Substitutions in a nanobody against a peptidyl-prolyl cis-trans isomerase

Target, peptidyl-prolyl cis-trans isomerase: MSFGQRDYDRTKPEIDFPGETPPTELVVEDLIEGSGPAVEAGSRVQVHYVGVAWSTGEEFDASWNRGTPLPLTVGVGQVIAGWDQGLLGMKVGGRRRLEIPPHLGYGARGAGSAIGPNETLIFVCDLVSVD

Starting nanobody, numbered sequentially along the chain: QVQLVESGGGSVQAGGSLRLSCAASGRTFIINYMAWFRQAPGKERENVAVIDIRDGSTYYAESVKGRFTISRDNAKNTVYLQMNSLKPEDTAVYYCAAAYRLARNIGSPRSYAYWGQGTQVTVSS

Computed backbone of the complex, before any changes:
């Protein structure tokens, strides 16, 4: 017997092109408000996301391209600080835009070839589930 | 989830070599970094080496540079630590660890979501 697993039924979002001046602090904007349990520090979550670099507008990563959300524990340093801070208070089923200045992202070091030094990041994150 | 199993630990005299292995299984496509940490009795767990499994970049603790080499066999989802010119100070439990794609502080144990059970390395003088 197979049960229909509840597929996440939203699709990969488009990220609006940013303005000319990147933010100096974390910017958090709910695009879709969820109605499930809210994220707290220590919450174990599954998150779909797409990320683009502010300076180029180019996508550097997306869980949608892999077909499965990223599991993580929020607020414990498993991911960049912009996520640890920016996901707090999200509710299941919600979609949130994050604009993450470099000090809450990858700083002066960057990450690989896709994220250069002092890069501002834009994510759109879907909270798929909270354990 | 992801499971990590270490092997290759043991006892060796100073100046000797050992090779540790860490086999990863499960949902390994969510992992971007694999690393070796070690913990000697009474000390905090410390990073030894990290490999970025996307581009092969490696990072080493200063105390092991030139002696230890981290490498990966992509076909086997296995990471190795070749330890040469071993010293009594290298005696510790060695742990394999794995971190997600969005990790930043790859030298910190808190960035790692998955851990093996550890393998003992003992270097006698």
């Amino acid at each position: 017997m197979s049960f229909g697993q509840r597929d996440y039924d939203r699709t990969k979002p488009e990220i609006d092109f940013p303005g000319e001046t990147p933010p100096t602090e974390l910017v958090v904007e709910d695009l879709i408000e969820g109605s499930g349990p809210a994220v707290e520090a220590g919450s174990r979550v599954q998150v779909h996301y797409v990320g683009v670099a502010w300076s180029t507008g180019e996508e550097f990563d997306a869980s949608w391209n892999r077909g499965t959300p990223l599991p993580l524990t929020v607020g414990v340093g498993q991911v960049i600080a912009g996520w640890d801070q920016g996901l707090l208070g999200m509710k299941v089923g919600g979609r949130r835009r994050l604009e993450i200045p470099p000090h809450l992202g990858y700083g002066a070091r960057g990450a690989g070839s896709a994220i250069g030094p002092n890069e501002t990041l834009i994510f759109v994150c879907d909270l798929v589930s909270v354990d | 989830q992801v499971q990590l199993v270490e092997s290759g630990g043991g006892s060796v005299q100073a100046g000797g070599s050992l090779r540790l292995s860490c086999a990863a299984s499960g949902r390994t496509f969510i992992i971007n970094y694999m690393a070796w940490f070690r913990q000697a009795p009474g000390k905090e767990r410390e990073n030894v080496a990290v490999i970025d499994i996307r581009d092969g970049s490696t990072y080493y603790a200063e105390s092991v540079k030139g002696r230890f080499t981290i490498s990966r066999d992509n076909a086997k989802n296995t990471v190795y630590l070749q330890m040469n010119s071993l010293k009594p100070e290298d005696t510790a439990v060695y742990y394999c660890a794995a971190a997600y794609r969005l990790a930043r502080n790859i030298g910190s144990p808190r960035s790692y979501a998955y851990w093996g059970q550890g393998t003992q390395v003992t270097v006698s003088s």

None of these binders has been made or assayed; all structures and binding effects are predictions.

Step 1. The first substitutions are L102F and A103F, in CDR3. L102 nestles among target Y49, L70, V79, W83 and F123, and its backbone hydrogen-bonds to target I80 and Y106. A103 only brushes target Q78, V79 and Y106. The variant is a poorer predicted binder than the starting design, which remains the working design. It cannot be placed reliably on the target. Two added rings may overfill a hydrophobic pocket that leucine already fits, though either could be responsible alone.

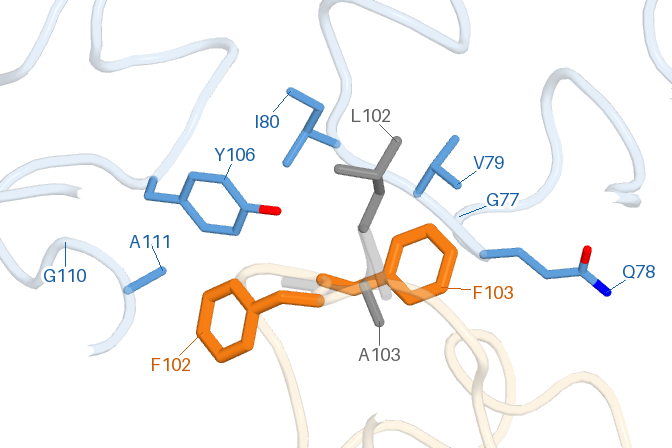
L102F and A103F, laid onto the earlier pose near target V79, I80 and Y106, with old side chains gray, new ones orange and target residues blue. Throughout, dashed lines are the polar contacts of just the one model drawn; some don't hold up in repeat predictions, and the text doesn't count them.

Step 2. Y114W enlarges a CDR3 aromatic that just grazes target P71. The result is a poorer predicted binder, and the tyrosine stays. No dependable pose emerges. So light a contact explains little, although the bulkier indole might disturb the base of the loop.

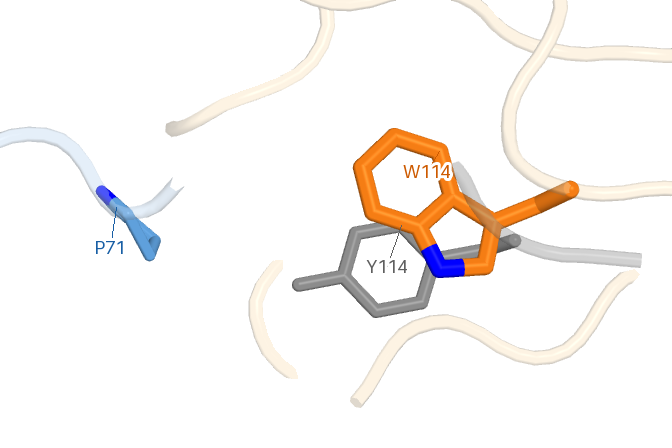
Y114W beside target P71.

Step 3. S111M replaces a CDR3 serine that hydrogen-bonds to the backbone of target G77. This gives a poorer predicted binder and is dropped. Its position on the target is uncertain. Methionine is longer and has no hydroxyl, so it probably suits this stretch of exposed loop backbone less well than a small polar residue.

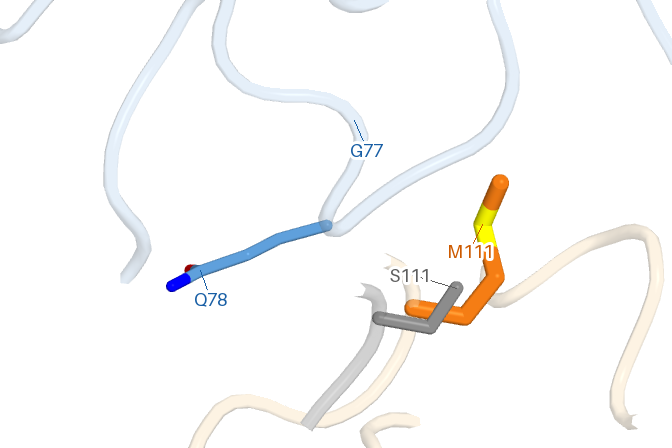
S111M with target G77 and Q78.

Step 4. Y100H and R104L enter CDR3 together. Y100 lies against the target strand at L70, P71 and L72 and hydrogen-bonds to the P71 backbone. R104 hydrogen-bonds to the backbone of target H103 and G105 and rests on target G105 and Y106. The pair makes a poorer predicted binder, so neither is kept. The complex is too uncertain to read new contacts from. Leucine cannot donate arginine's side-chain hydrogen bonds, which is a plausible cost, but its effect cannot be separated from that of the histidine.

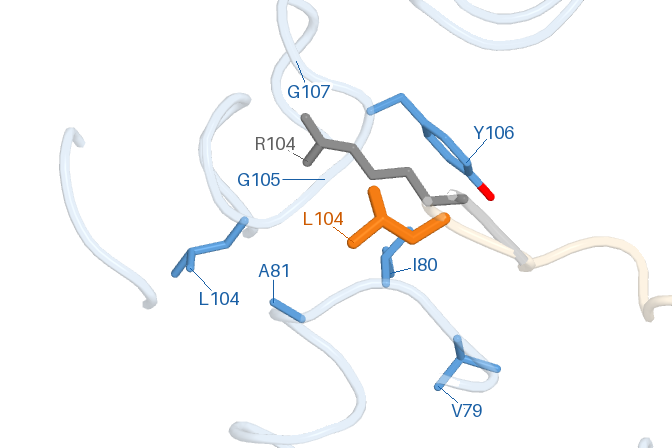
R104L among target I80, G105 and Y106.

Step 5. Y100E is combined with R101T. Y100 covers target L70 to L72, while R101 forms a salt bridge with target D61 and leans on target R66 despite their like charges. This variant is a poorer predicted binder, and the working design is unchanged. It finds no well-defined pose. Burying a carboxylate against a nonpolar strand could be costly, as could putting a short, branched threonine next to the pocket-filling L102.

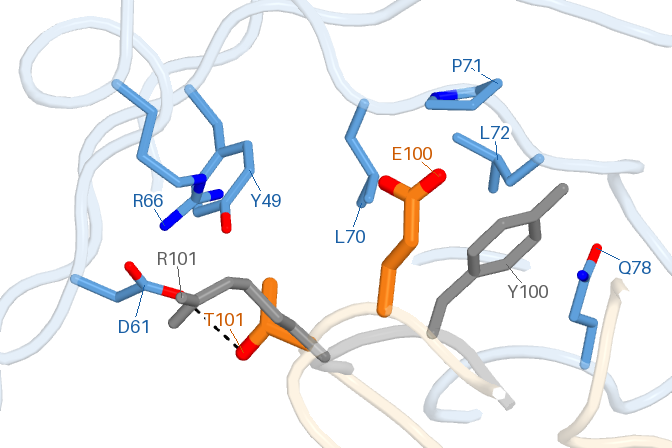
Y100E and R101T with target D61, R66, L70 and P71.

Step 6. D55Y alters a CDR2 aspartate that makes only glancing contact with target G112. A poorer predicted binder results, and D55 is retained. The model gives no trustworthy placement. A large ring may lack room beside this target loop, but the original contact is too slight to establish a cause.

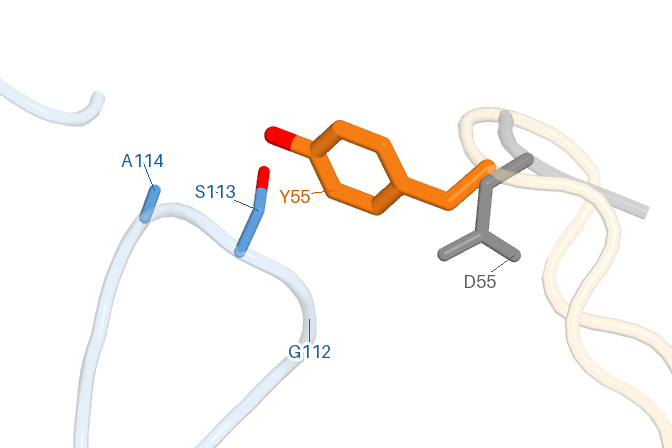
D55Y near target G112, S113 and A114.

Step 7. R101Q and L102W change the residue paired with target D61 and the leucine seated among target Y49, V79, W83 and F123. The double variant is a poorer predicted binder and is set aside. Its binding mode is unresolved. As in step 1, an aromatic at 102 accompanies the decline, which suggests limited space in the pocket. Both cases include a second substitution, so that reading is tentative.

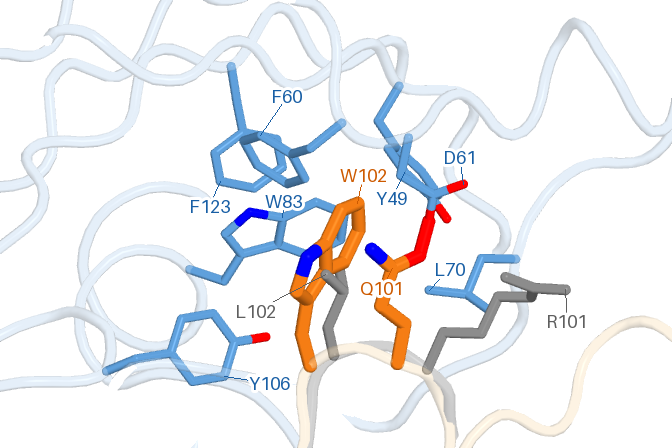
R101Q and L102W with target Y49, D61, W83 and F123.

Step 8. A103V adds two methyl groups to the CDR3 alanine that skims target Q78, V79 and Y106. It yields a poorer predicted binder, and alanine stays. No reliable complex is obtained. Branching so close to the backbone may crowd the pocket rim or bend the loop that presents L102. The phenylalanine tried here in step 1 fits the same inference.

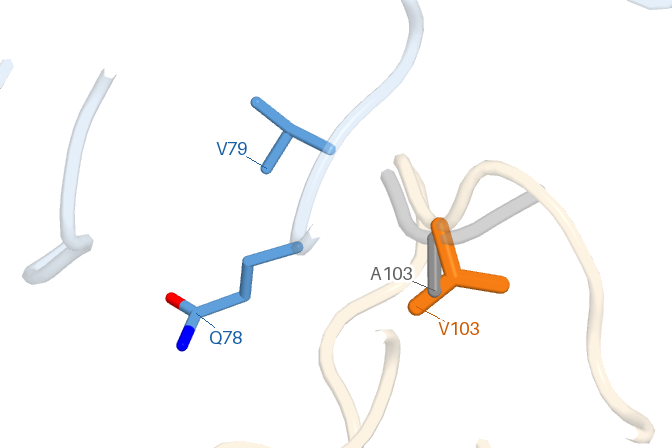
A103V beside target Q78 and V79.

Step 9. F29T, in CDR1, replaces a phenylalanine that rests against target T68. The variant is a far better predicted binder and becomes the working design. T29 makes only faint contact with target R66 and T68, so added contact at this position does not account for the gain. A small polar residue may suit this polar edge better than a ring, or may let CDR1 settle differently.

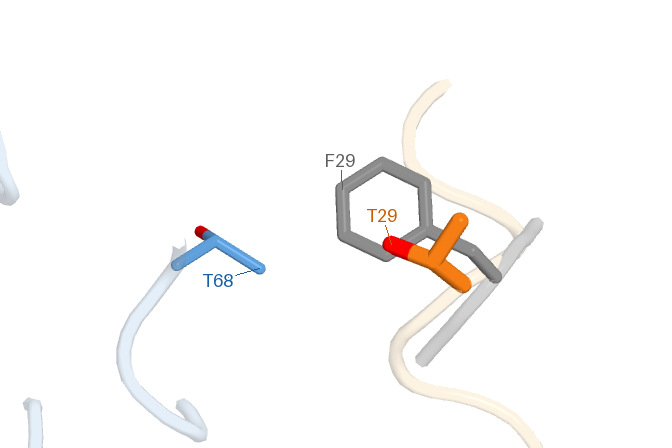
F29T next to target T68.

Step 10. A113E puts an acid in CDR3 where alanine lightly touches target Q78. Against the F29T working design, this is a far poorer predicted binder, and it is not adopted. The pose becomes uncertain. The loop as arranged in this design may not accommodate the longer, charged side chain, but the contacts give no firm explanation.

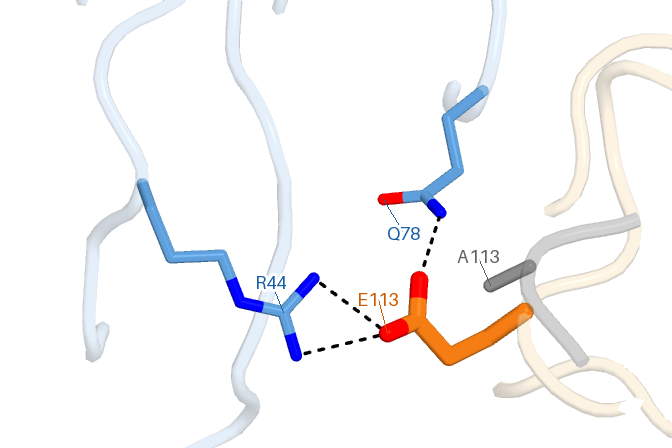
A113E with target R44 and Q78.

Step 11. R104G removes the CDR3 side chain that lies along target G105 and Y106 and hydrogen-bonds to the backbone of target H103 and G105. The outcome is a far poorer predicted binder, so R104 remains. The nanobody has no convincing placement. Glycine gives up both packing and hydrogen-bond donors, and may also loosen the loop. Together with the leucine of step 4, this suggests that a long, polar side chain is useful here.

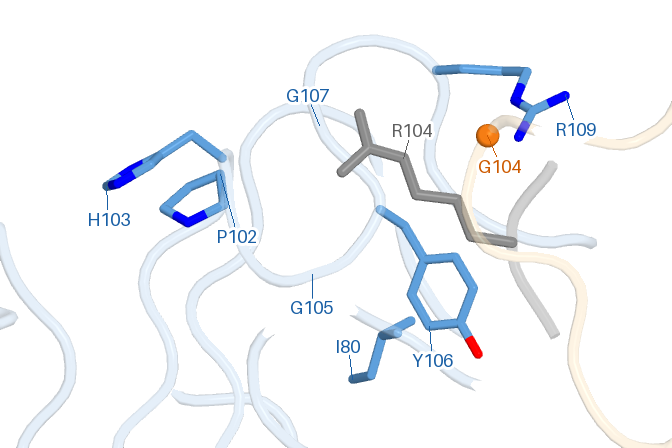
R104G, laid onto the earlier pose near target H103, G105 and Y106.

Step 12. Y100G and R110D are made together in CDR3. In the working design, Y100 contacts target L70, P71, L72 and Q78, and R110 hydrogen-bonds to the backbone of target V76. The variant is a comparable predicted binder, and the working design stands. G100 has no lasting target contact, while D110 sits against target G77. Binder R101 now reaches target L70, and binder R104 leaves target G105 and Y106 to hydrogen-bond with the backbone of target Q78 and V79. These shifts may offset the missing ring. The tyrosine therefore seems dispensable in this combination, so its loss need not explain steps 4 and 5.

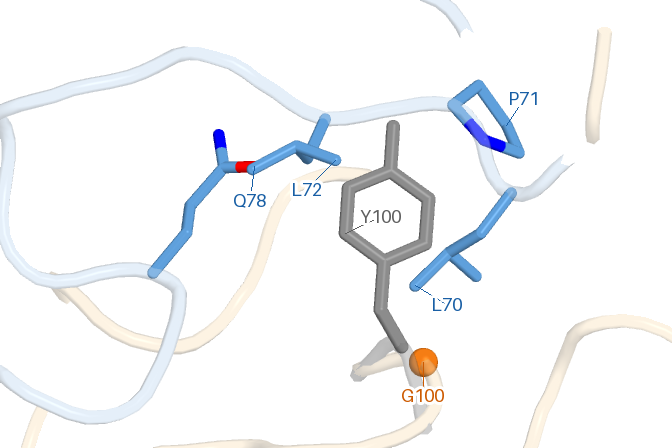
Y100G with target L70, P71, L72 and Q78.

Step 13. I106S changes a CDR3 isoleucine that has no persistent contact with the target. It produces a far poorer predicted binder and is discarded. No pose is well supported. Interface contacts do not explain this; the isoleucine may support the fold of CDR3 through hydrophobic packing that serine cannot supply.

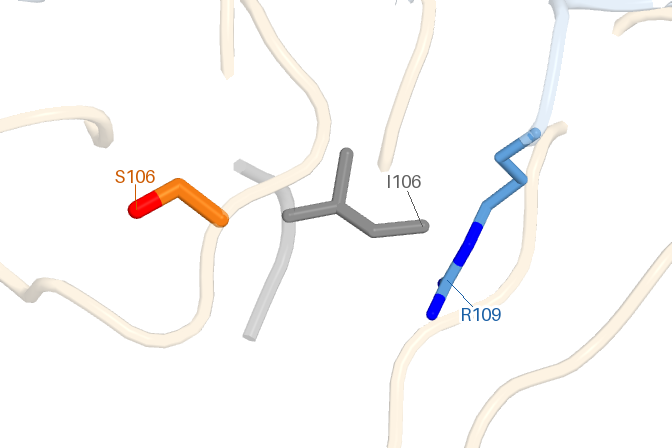
I106S near target R109.

Step 14. N32D adds a negative charge in CDR1, at a residue with no consistent target contact. This is a far better predicted binder, and the working design now carries F29T and N32D. D32 lies near target D61, a like-charge pairing that would not itself be expected to help. Elsewhere, binder Y33 gains a hydrogen bond to target R109, the backbone of binder R101 gains one to target Y106, and binder L102 adds packing against target I80. Binder Y100 loses contact with target L72 and Q78, and the salt bridge from binder R101 to target D61 disappears. The benefit is probably indirect, perhaps from a reseating of CDR3 in the pocket.

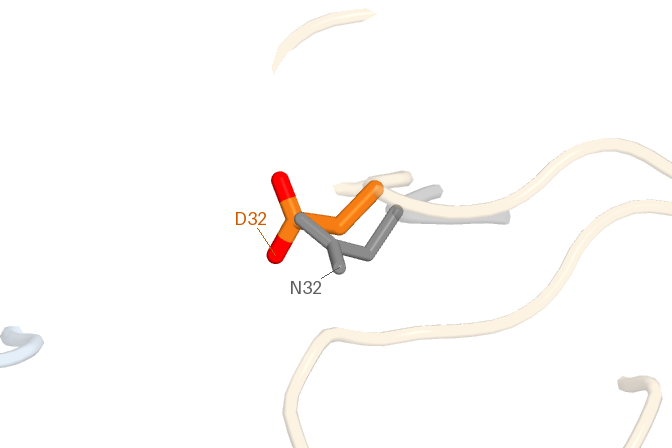
N32D, with no target residue close enough to be drawn.

Step 15. A99G and A113E are introduced at the two ends of CDR3. A99 has no regular contact with the target, and A113 just reaches target Q78. The combination is a better predicted binder and becomes the working design. G99 still makes no stable target contact, but E113 forms a salt bridge with target R44 and a hydrogen bond to target Q78. Binder D55 gains a hydrogen bond to the backbone of target S113, and binder R104 pairs backbone to backbone with target Q78. Binder S111 moves its hydrogen bond from the backbone of target G77 to that of Q78. Binder I30 loses its packing with target P71, and binder A103 its backbone hydrogen bond to target R109. A113E alone gave a far poorer predicted binder in step 10, so its effect appears to depend on context. G99, the earlier D32, or both may let the glutamate reach its partners; neither substitution in this step can take the credit alone.

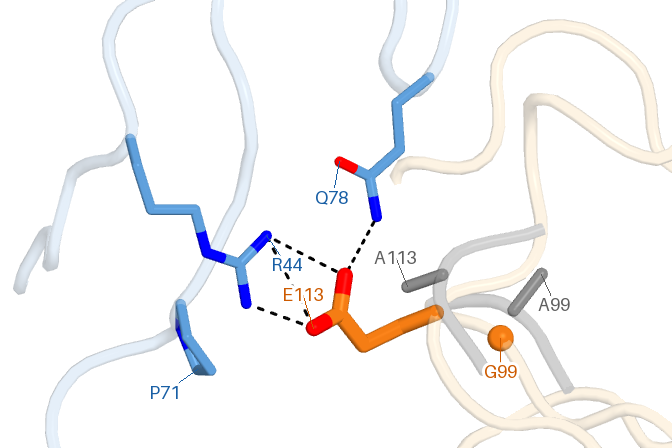
A99G and A113E with target R44, P71 and Q78.

The best design overall carries F29T, N32D, A99G and A113E. It is a far better predicted binder than the start, and its interface is modelled with confidence.

Final nanobody: QVQLVESGGGSVQAGGSLRLSCAASGRTTIIDYMAWFRQAPGKERENVAVIDIRDGSTYYAESVKGRFTISRDNAKNTVYLQMNSLKPEDTAVYYCAAGYRLARNIGSPRSYEYWGQGTQVTVSS

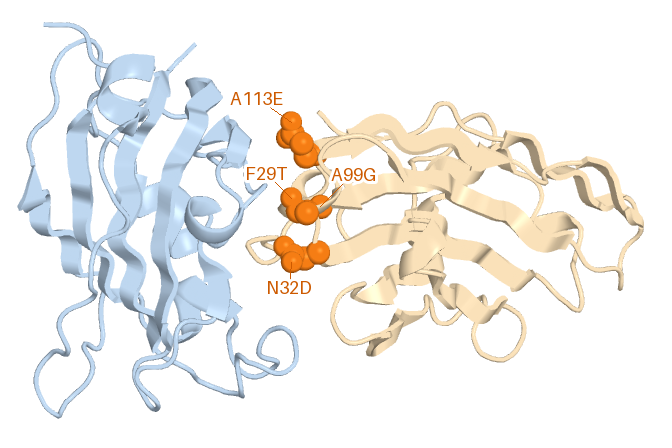
The final complex, with the target pale blue, the binder pale orange and the side chains that differ from the start as orange spheres.

The predictions favor an interface carried by CDR3, with a medium-sized aliphatic residue at its center. Binder L102 fills the pocket formed by target Y49, V79, I80, W83 and F123 and pairs with the I80 backbone. Beside it, position 103 is best left small, and position 104 favors a long, positive side chain. In the final model, binder R104 runs along target G77 and V79 to A81, hydrogen-bonds to the backbone of target Q78 and V79, and forms a salt bridge with target D84. Binder Y100 covers target L70 and P71, although its ring may be replaceable, and binder R101 hydrogen-bonds through its backbone to target Y106.

Around the rim, the predictions favor polar partners: binder S111 for the target Q78 backbone, binder D55 for the target S113 backbone, and binder R27 for target T68. An acid at binder 113 suits target R44 and Q78, but is favored only in the design that also has D32 and G99. In CDR1, threonine at 29 and aspartate at 32 are preferred, apparently for indirect reasons. The predictions argue against added bulk at binder 55, 103, 111 and 114, and more tentatively against aromatics at 102. They also disfavor stripping the side chain from R104 or replacing I106 with serine, even though that isoleucine has no steady hold on the target.